Biochemist: The target is a uracil-DNA glycosylase-like domain-containing protein from Gammaproteobacteria.

Target sequence: MNVLDEIRQCRICHDSLPLGANPTIQGNNNARILIAGQAPSKNVHLTNKPFNDASGVRLRSWLNVDEESFYNPNIFAIVPMAFCYPGKGKSGDLAPPSICAQTWREELLNYFNQIELTIVIGQYAQHYHFTNFISVTEQTKQWEILLPKMIALPHPSPRNRHWLQKNTWFERDVIPTLQTTTHKIITKIK

Starting binder: NEFLEEMKKLIEEIAKTGDLAKYKEAIRLVRKRMRKAALKGDHEDLEKVQELLNELERLYNKAKAKKAFKKDKDDDDDDDDDDDDN

Co-folded model of the target and the binder:
Amino acid sequence: MNVLDEIRQCRICHDSLPLGANPTIQGNNNARILIAGQAPSKNVHLTNKPFNDASGVRLRSWLNVDEESFYNPNIFAIVPMAFCYPGKGKSGDLAPPSICAQTWREELLNYFNQIELTIVIGQYAQHYHFTNFISVTEQTKQWEILLPKMIALPHPSPRNRHWLQKNTWFERDVIPTLQTTTHKIITKIK
Amino acid sequence: NEFLEEMKKLIEEIAKTGDLAKYKEAIRLVRKRMRKAALKGDHEDLEKVQELLNELERLYNKAKAKKAFKKDKDDDDDDDDDDDDN
């Protein structure tokens, strides 16, 4: 039984979570692109389908990938910092509980041993994956140095509209290069 | 808890030398225990092991910082003698 199977059976947070435990994760050890997300939304919890929400629509648009490619576990590993829906706060979903990454993440990342590009979405994943993390904006500005191995993205949530409005360089300059890098990797798999 | 007592003794031994590789191995063992506790649904064990992990990571980072400081100081001392040969 691999680490993905163990994570899917995890119920340690069940009684503290508003909708109980329903771990959501995608991939296998052939995956070449890893998406480090924050945590499942309510709709992801209800459907057990990663990024099955408005954030997912925007993310797939940023990558310029269709659903067939995005949900192919031989291409994309989709591994949030916490695997279960954490509940709703005042301005969005609650933060991922630290225990989840502390328990699973190192073993999980070792399992995905063929990753060519790690896409790190939002402050919680970036705090974990980058040394000396300061902010999403500053980390995202490092895209030319980090690619093709890694890239930091703002969260693709519709709630993050103001950040995109203030940082127009992101969609103008970063997204085209990210799309090229992503498509080069996908083309190699075929 | 025998695991916690054994790990506390191991940490005390590692702290005597500050051996970074031994700290990393101890952290690996504690994380393995966390996965075991999570699969069993053992909330009390998981919480106690999490506290141990947090302390281990703190000690590891402290030892890592101390080794980096000593290396920089030693490197600075080695360069002073060559300036007189010009």

Structural biologist: All structures and binding outcomes here are predictions, not measurements.

Biochemist: Consider Leu46 to Phe with Gln50 to His, in binder helix 3. Leu46 rests against target Ile12 and Ile99, while Gln50 touches Ile99 and hydrogen-bonds to target Gln102. Does the pair raise, lower, or preserve binding?

Structural biologist: It raises predicted binding and becomes the template, the design we build on. Both positions keep their partners, though the binder shifts, separating its Met34 from Gln102 and breaking its His43 hydrogen bond to Ile12's backbone. Phenylalanine may cover the isoleucines better, but neither change can be credited alone.

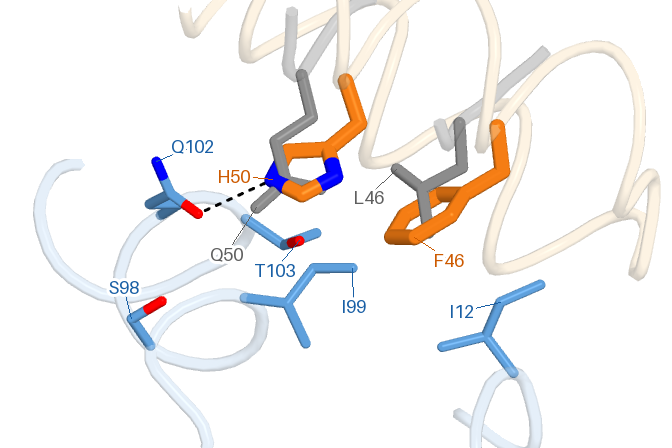
Leu46 to Phe and Gln50 to His, old side chains gray and new orange, with target Ile12, Ile99 and Gln102 in blue. Dashes in these pictures mark polar contacts in a single prediction; the text follows the consensus of the predictions, so the two can differ.

Biochemist: In helix 2, Arg35 lies against target Thr103 and Trp104 and salt-bridges Glu107, while Leu39 contacts target Glu6 and Trp104. Does Arg35 to Leu with Leu39 to Phe improve binding, or is it a liability?

Structural biologist: It's a severe predicted liability, leaving no reliable binding arrangement. Losing the salt bridge could contribute, as could the bulkier ring.

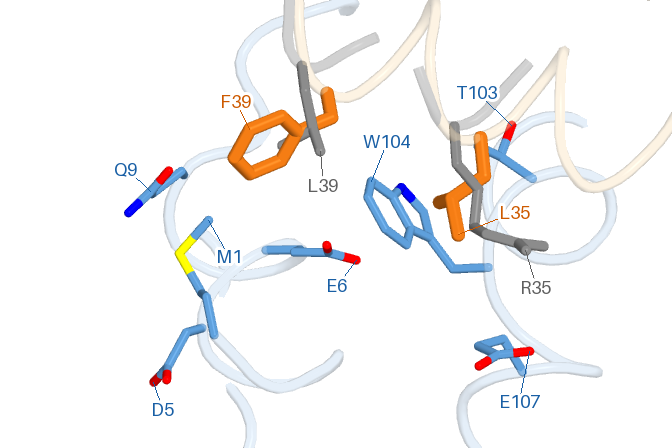
Arg35 to Leu and Leu39 to Phe, overlaid on the template's pose near target Glu6, Trp104 and Glu107.

Biochemist: Asp82, in the binder's tail, has no lasting target contact. What happens with Asp82 to Thr?

Structural biologist: Binding likely stays put. The pose moves, but threonine finds no partner either.

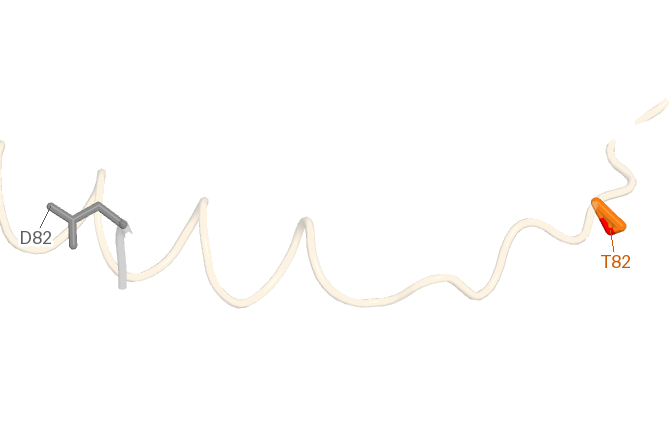
Asp82 to Thr, with no target residue nearby.

Biochemist: His43, in helix 3, leans on target Ile12. Is the His43 to Lys variant worse at binding than the template?

Structural biologist: No, it's predicted to be better, and becomes the template. The binder shifts, and lysine only grazes target Ile12 and Asp15. A flexible, positive side chain may suit that acidic neighbor, though such light contacts explain little.

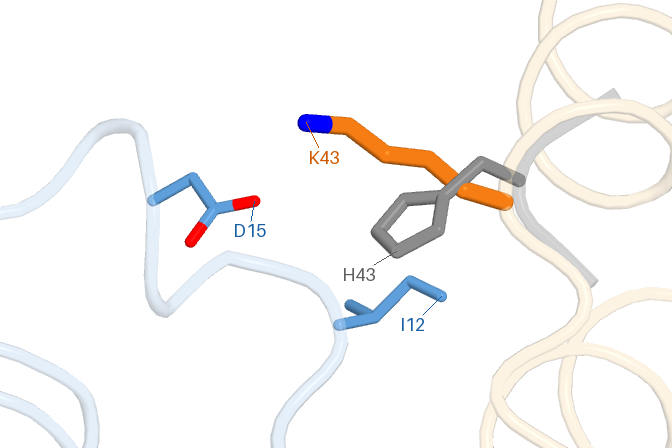
His43 to Lys beside target Ile12 and Asp15.

Biochemist: On this template, binder Asp82 still lacks a partner. Does Asp82 to Thr outperform it?

Structural biologist: No, they're predicted to perform alike. Threonine again stays unengaged.

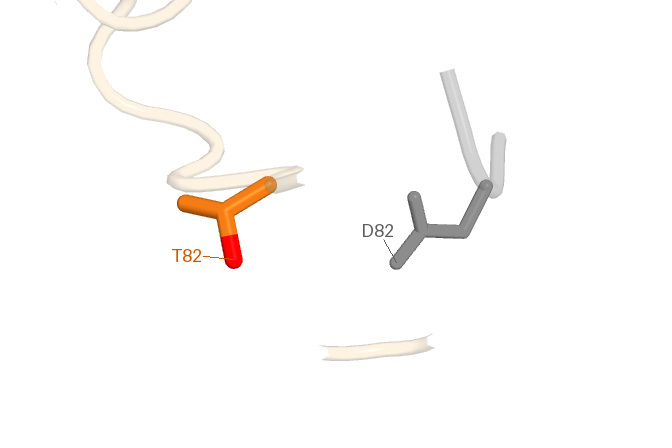
Asp82 to Thr, with the old binder overlaid on the new pose.

Biochemist: Ala68, in helix 3, makes no stable contact. Does Ala68 to Lys make a better binder?

Structural biologist: No, it's no different in the predictions. Despite a shifted pose, lysine gains no hold on the target.

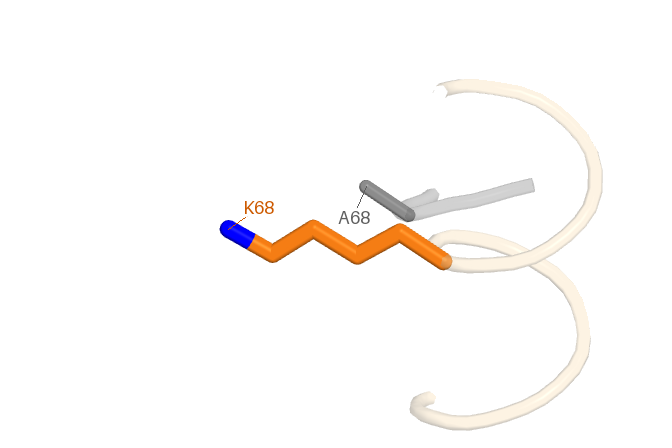
Ala68 to Lys, away from the target.

Biochemist: Consider Lys43 to Tyr, where the binder brushes target Ile12 and Asp15. Does it raise, lower, or preserve binding?

Structural biologist: It sharply lowers predicted binding. Tyrosine contacts Ile12 and hydrogen-bonds to target Arg11's backbone in an altered pose, so the contacts don't explain the drop. Perhaps this position prefers a flexible positive charge to either ring. Lys43 stays.

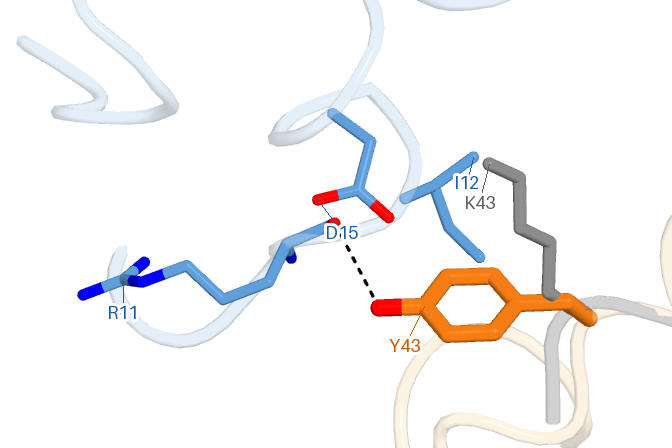
Lys43 to Tyr near target Arg11, Ile12 and Asp15.

Biochemist: Lys40, in helix 2, has no regular target partner. Does Lys40 to Ala improve binding, or is it a liability?

Structural biologist: Neither; it's computed to be neutral. Alanine has no partner either, suggesting this side chain matters little.

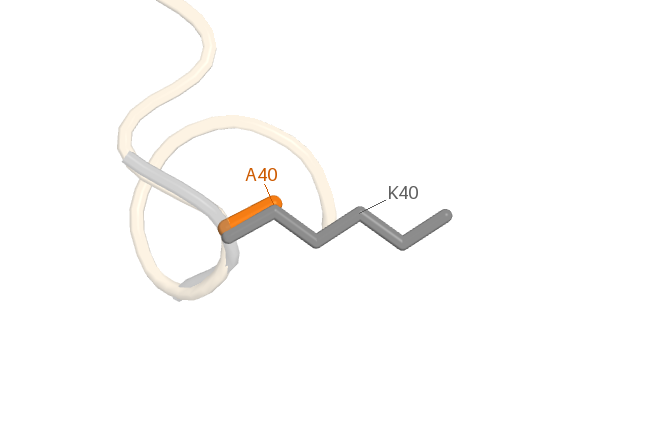
Lys40 to Ala, with no target residue close by.

Biochemist: What happens with Arg35 to Tyr, replacing the binder residue that meets target Thr103 and Trp104 and pairs with Glu107?

Structural biologist: Binding likely goes far down, and the binder can't be placed with confidence. A rigid, neutral ring probably cannot reproduce arginine's reach and charge.

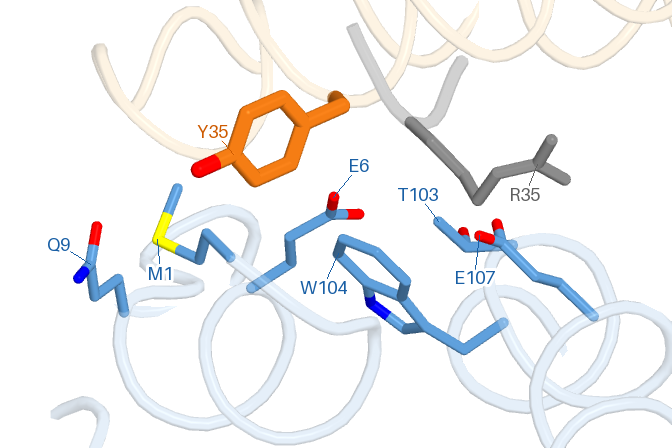
Arg35 to Tyr with target Thr103, Trp104 and Glu107.

Biochemist: In helix 3, Glu57 hydrogen-bonds to target Gln102, while Lys70 has no consistent contact. Is Glu57 to Asn with Lys70 to Leu worse than the template?

Structural biologist: Yes, predicted binding is worse. Neither new residue engages the target. As the binder moves, its Met34 gains target Ile99, but its Asn54 also loses a hydrogen bond to Gln102. Asparagine may be too short at 57, although this trial doesn't separate the changes.

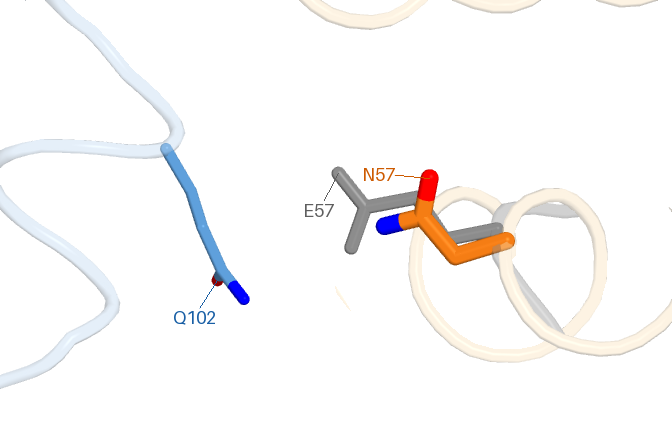
Glu57 to Asn near target Gln102.

Biochemist: Asp81, in the binder's tail, has no settled contact. Does Asp81 to Pro outperform the template?

Structural biologist: No, they're expected to perform alike, presumably because proline also stays out of the interface.

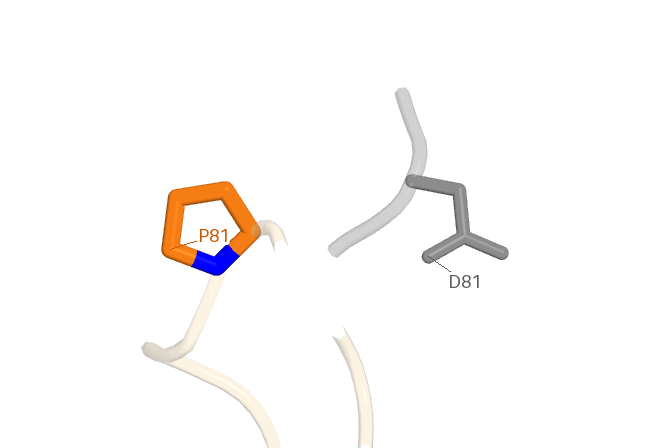
Asp81 to Pro, with no target residue in range.

Biochemist: Does combining Asp81 to Pro and Asp82 to Thr, at those unengaged positions, make a better binder?

Structural biologist: No, modelled binding is about the same. In a shifted pose, Pro81 meets target Val136, Pro154 and Trp163, while Thr82 touches target Arg159 and forms a backbone hydrogen bond with Asn160. These contacts bring no evident benefit, so neither change is kept.

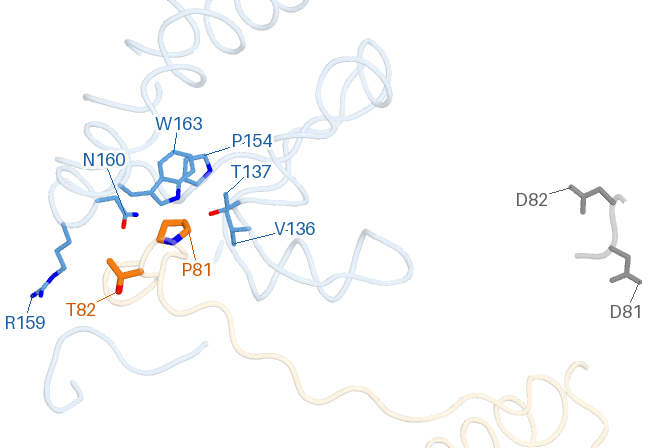
Asp81 to Pro and Asp82 to Thr near target Val136, Pro154, Arg159, Asn160 and Trp163.

Biochemist: Consider Phe46 to Gln. The binder's ring currently covers target Ile12, Ile99 and Thr103. Does this raise, lower, or preserve binding?

Structural biologist: It greatly lowers predicted binding. Glutamine keeps only Ile12, suggesting that this largely greasy patch needs a broad, nonpolar partner.

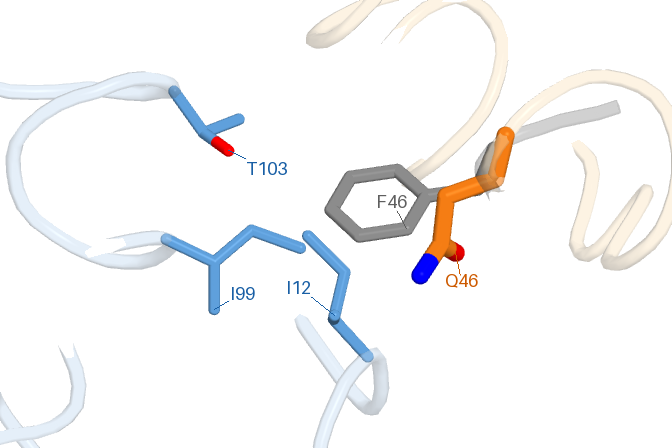
Phe46 to Gln with target Ile12, Ile99 and Thr103.

Biochemist: Back to binder Arg35, against target Thr103, Trp104 and Glu107. Does Arg35 to Gln improve binding, or is it a liability?

Structural biologist: It's a predicted liability. Glutamine still contacts Thr103 and Trp104, and hydrogen-bonds to Glu107 and Thr103's backbone. Binder Lys32 picks up a salt bridge to Glu107, while binder Leu53 leaves target Gln102. Those polar contacts may explain why glutamine costs less than tyrosine, yet they apparently can't replace arginine's own charge pairing.

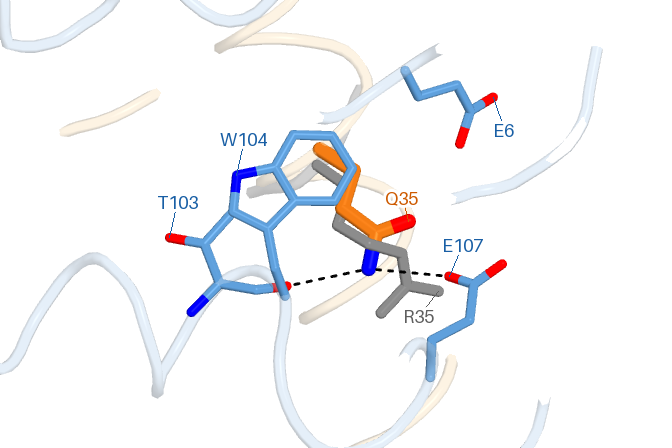
Arg35 to Gln beside target Thr103, Trp104 and Glu107.

Biochemist: What happens with Glu57 to Met, where the binder hydrogen-bonds to target Gln102?

Structural biologist: Binding likely falls steeply. Methionine makes no lasting contact, and binder Asn54 again loses its bond to Gln102. Alongside the asparagine variant, this suggests that position 57 needs both reach and a good hydrogen-bond acceptor.

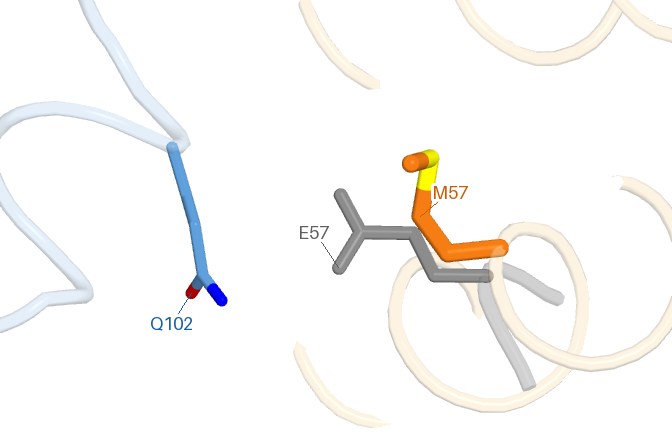
Glu57 to Met near target Gln102.

Biochemist: Binder Leu39 sits against target Glu6 and Trp104, and Asp42, in the binder's adjoining loop, skims target Ile12. Is Leu39 to Phe with Asp42 to Lys worse than the template?

Structural biologist: Yes, it's predicted to be far worse. Phe39 contacts target Met1, Glu6 and Gln9 but leaves Trp104, Lys42 finds no partner, and binder Leu53 loses target Gln102. The ring may fit poorly beside Trp104, but both trials containing it include another change, so the cause is uncertain.

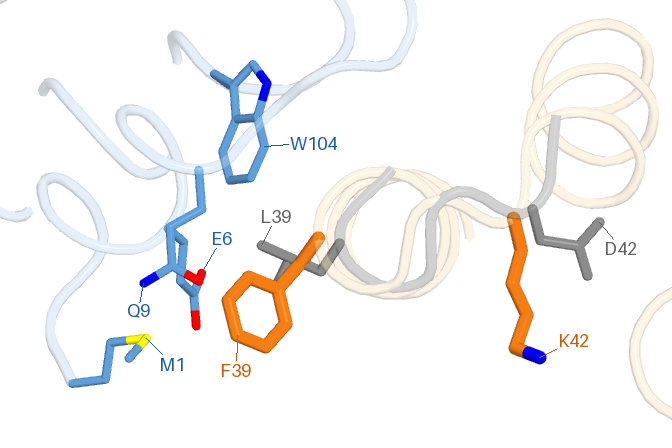
Leu39 to Phe and Asp42 to Lys with target Met1, Glu6, Gln9 and Trp104.

Biochemist: Which design comes out best?

Structural biologist: The one carrying Leu46 to Phe, Gln50 to His and His43 to Lys. It is predicted to bind far better than the starting binder, with a confidently modelled interface.

Final sequence: NEFLEEMKKLIEEIAKTGDLAKYKEAIRLVRKRMRKAALKGDKEDFEKVHELLNELERLYNKAKAKKAFKKDKDDDDDDDDDDDDN

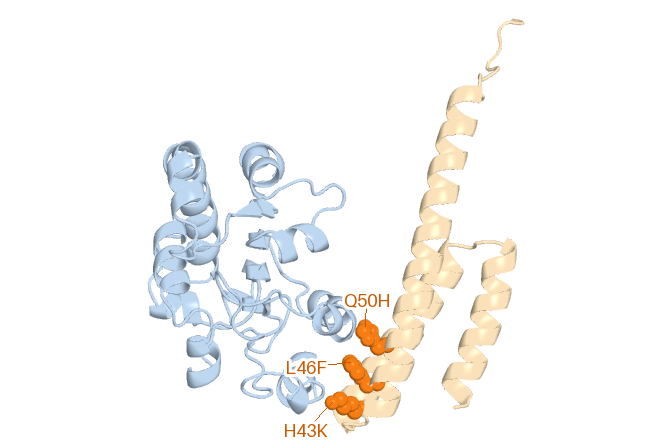
The final complex, with the target pale blue, the binder pale orange and the changed side chains as orange spheres.

Biochemist: So what does this target want from a binder?

Structural biologist: On binder helix 2, the predictions favor arginine at 35, lying along target Thr103 and Trp104 and pairing with Glu107. Around it, binder Arg31 salt-bridges target Glu106, Met34 meets target Thr103, and Leu39 rests on target Glu6 and Trp104.

On helix 3, they favor a large hydrophobic residue such as Phe46 over target Ile12, Ile99 and Thr103, and lysine at the edge position, 43. Binder His50, Asn54 and Glu57 supply hydrogen bonds to target Gln102, with binder Leu53 packed alongside.

They argue against neutral replacements at 35, a polar amide at 46, tyrosine at 43, giving up glutamate at 57 and, less certainly, phenylalanine at 39. The changes tried at 40, at 68 and in the acidic tail offer no predicted gain.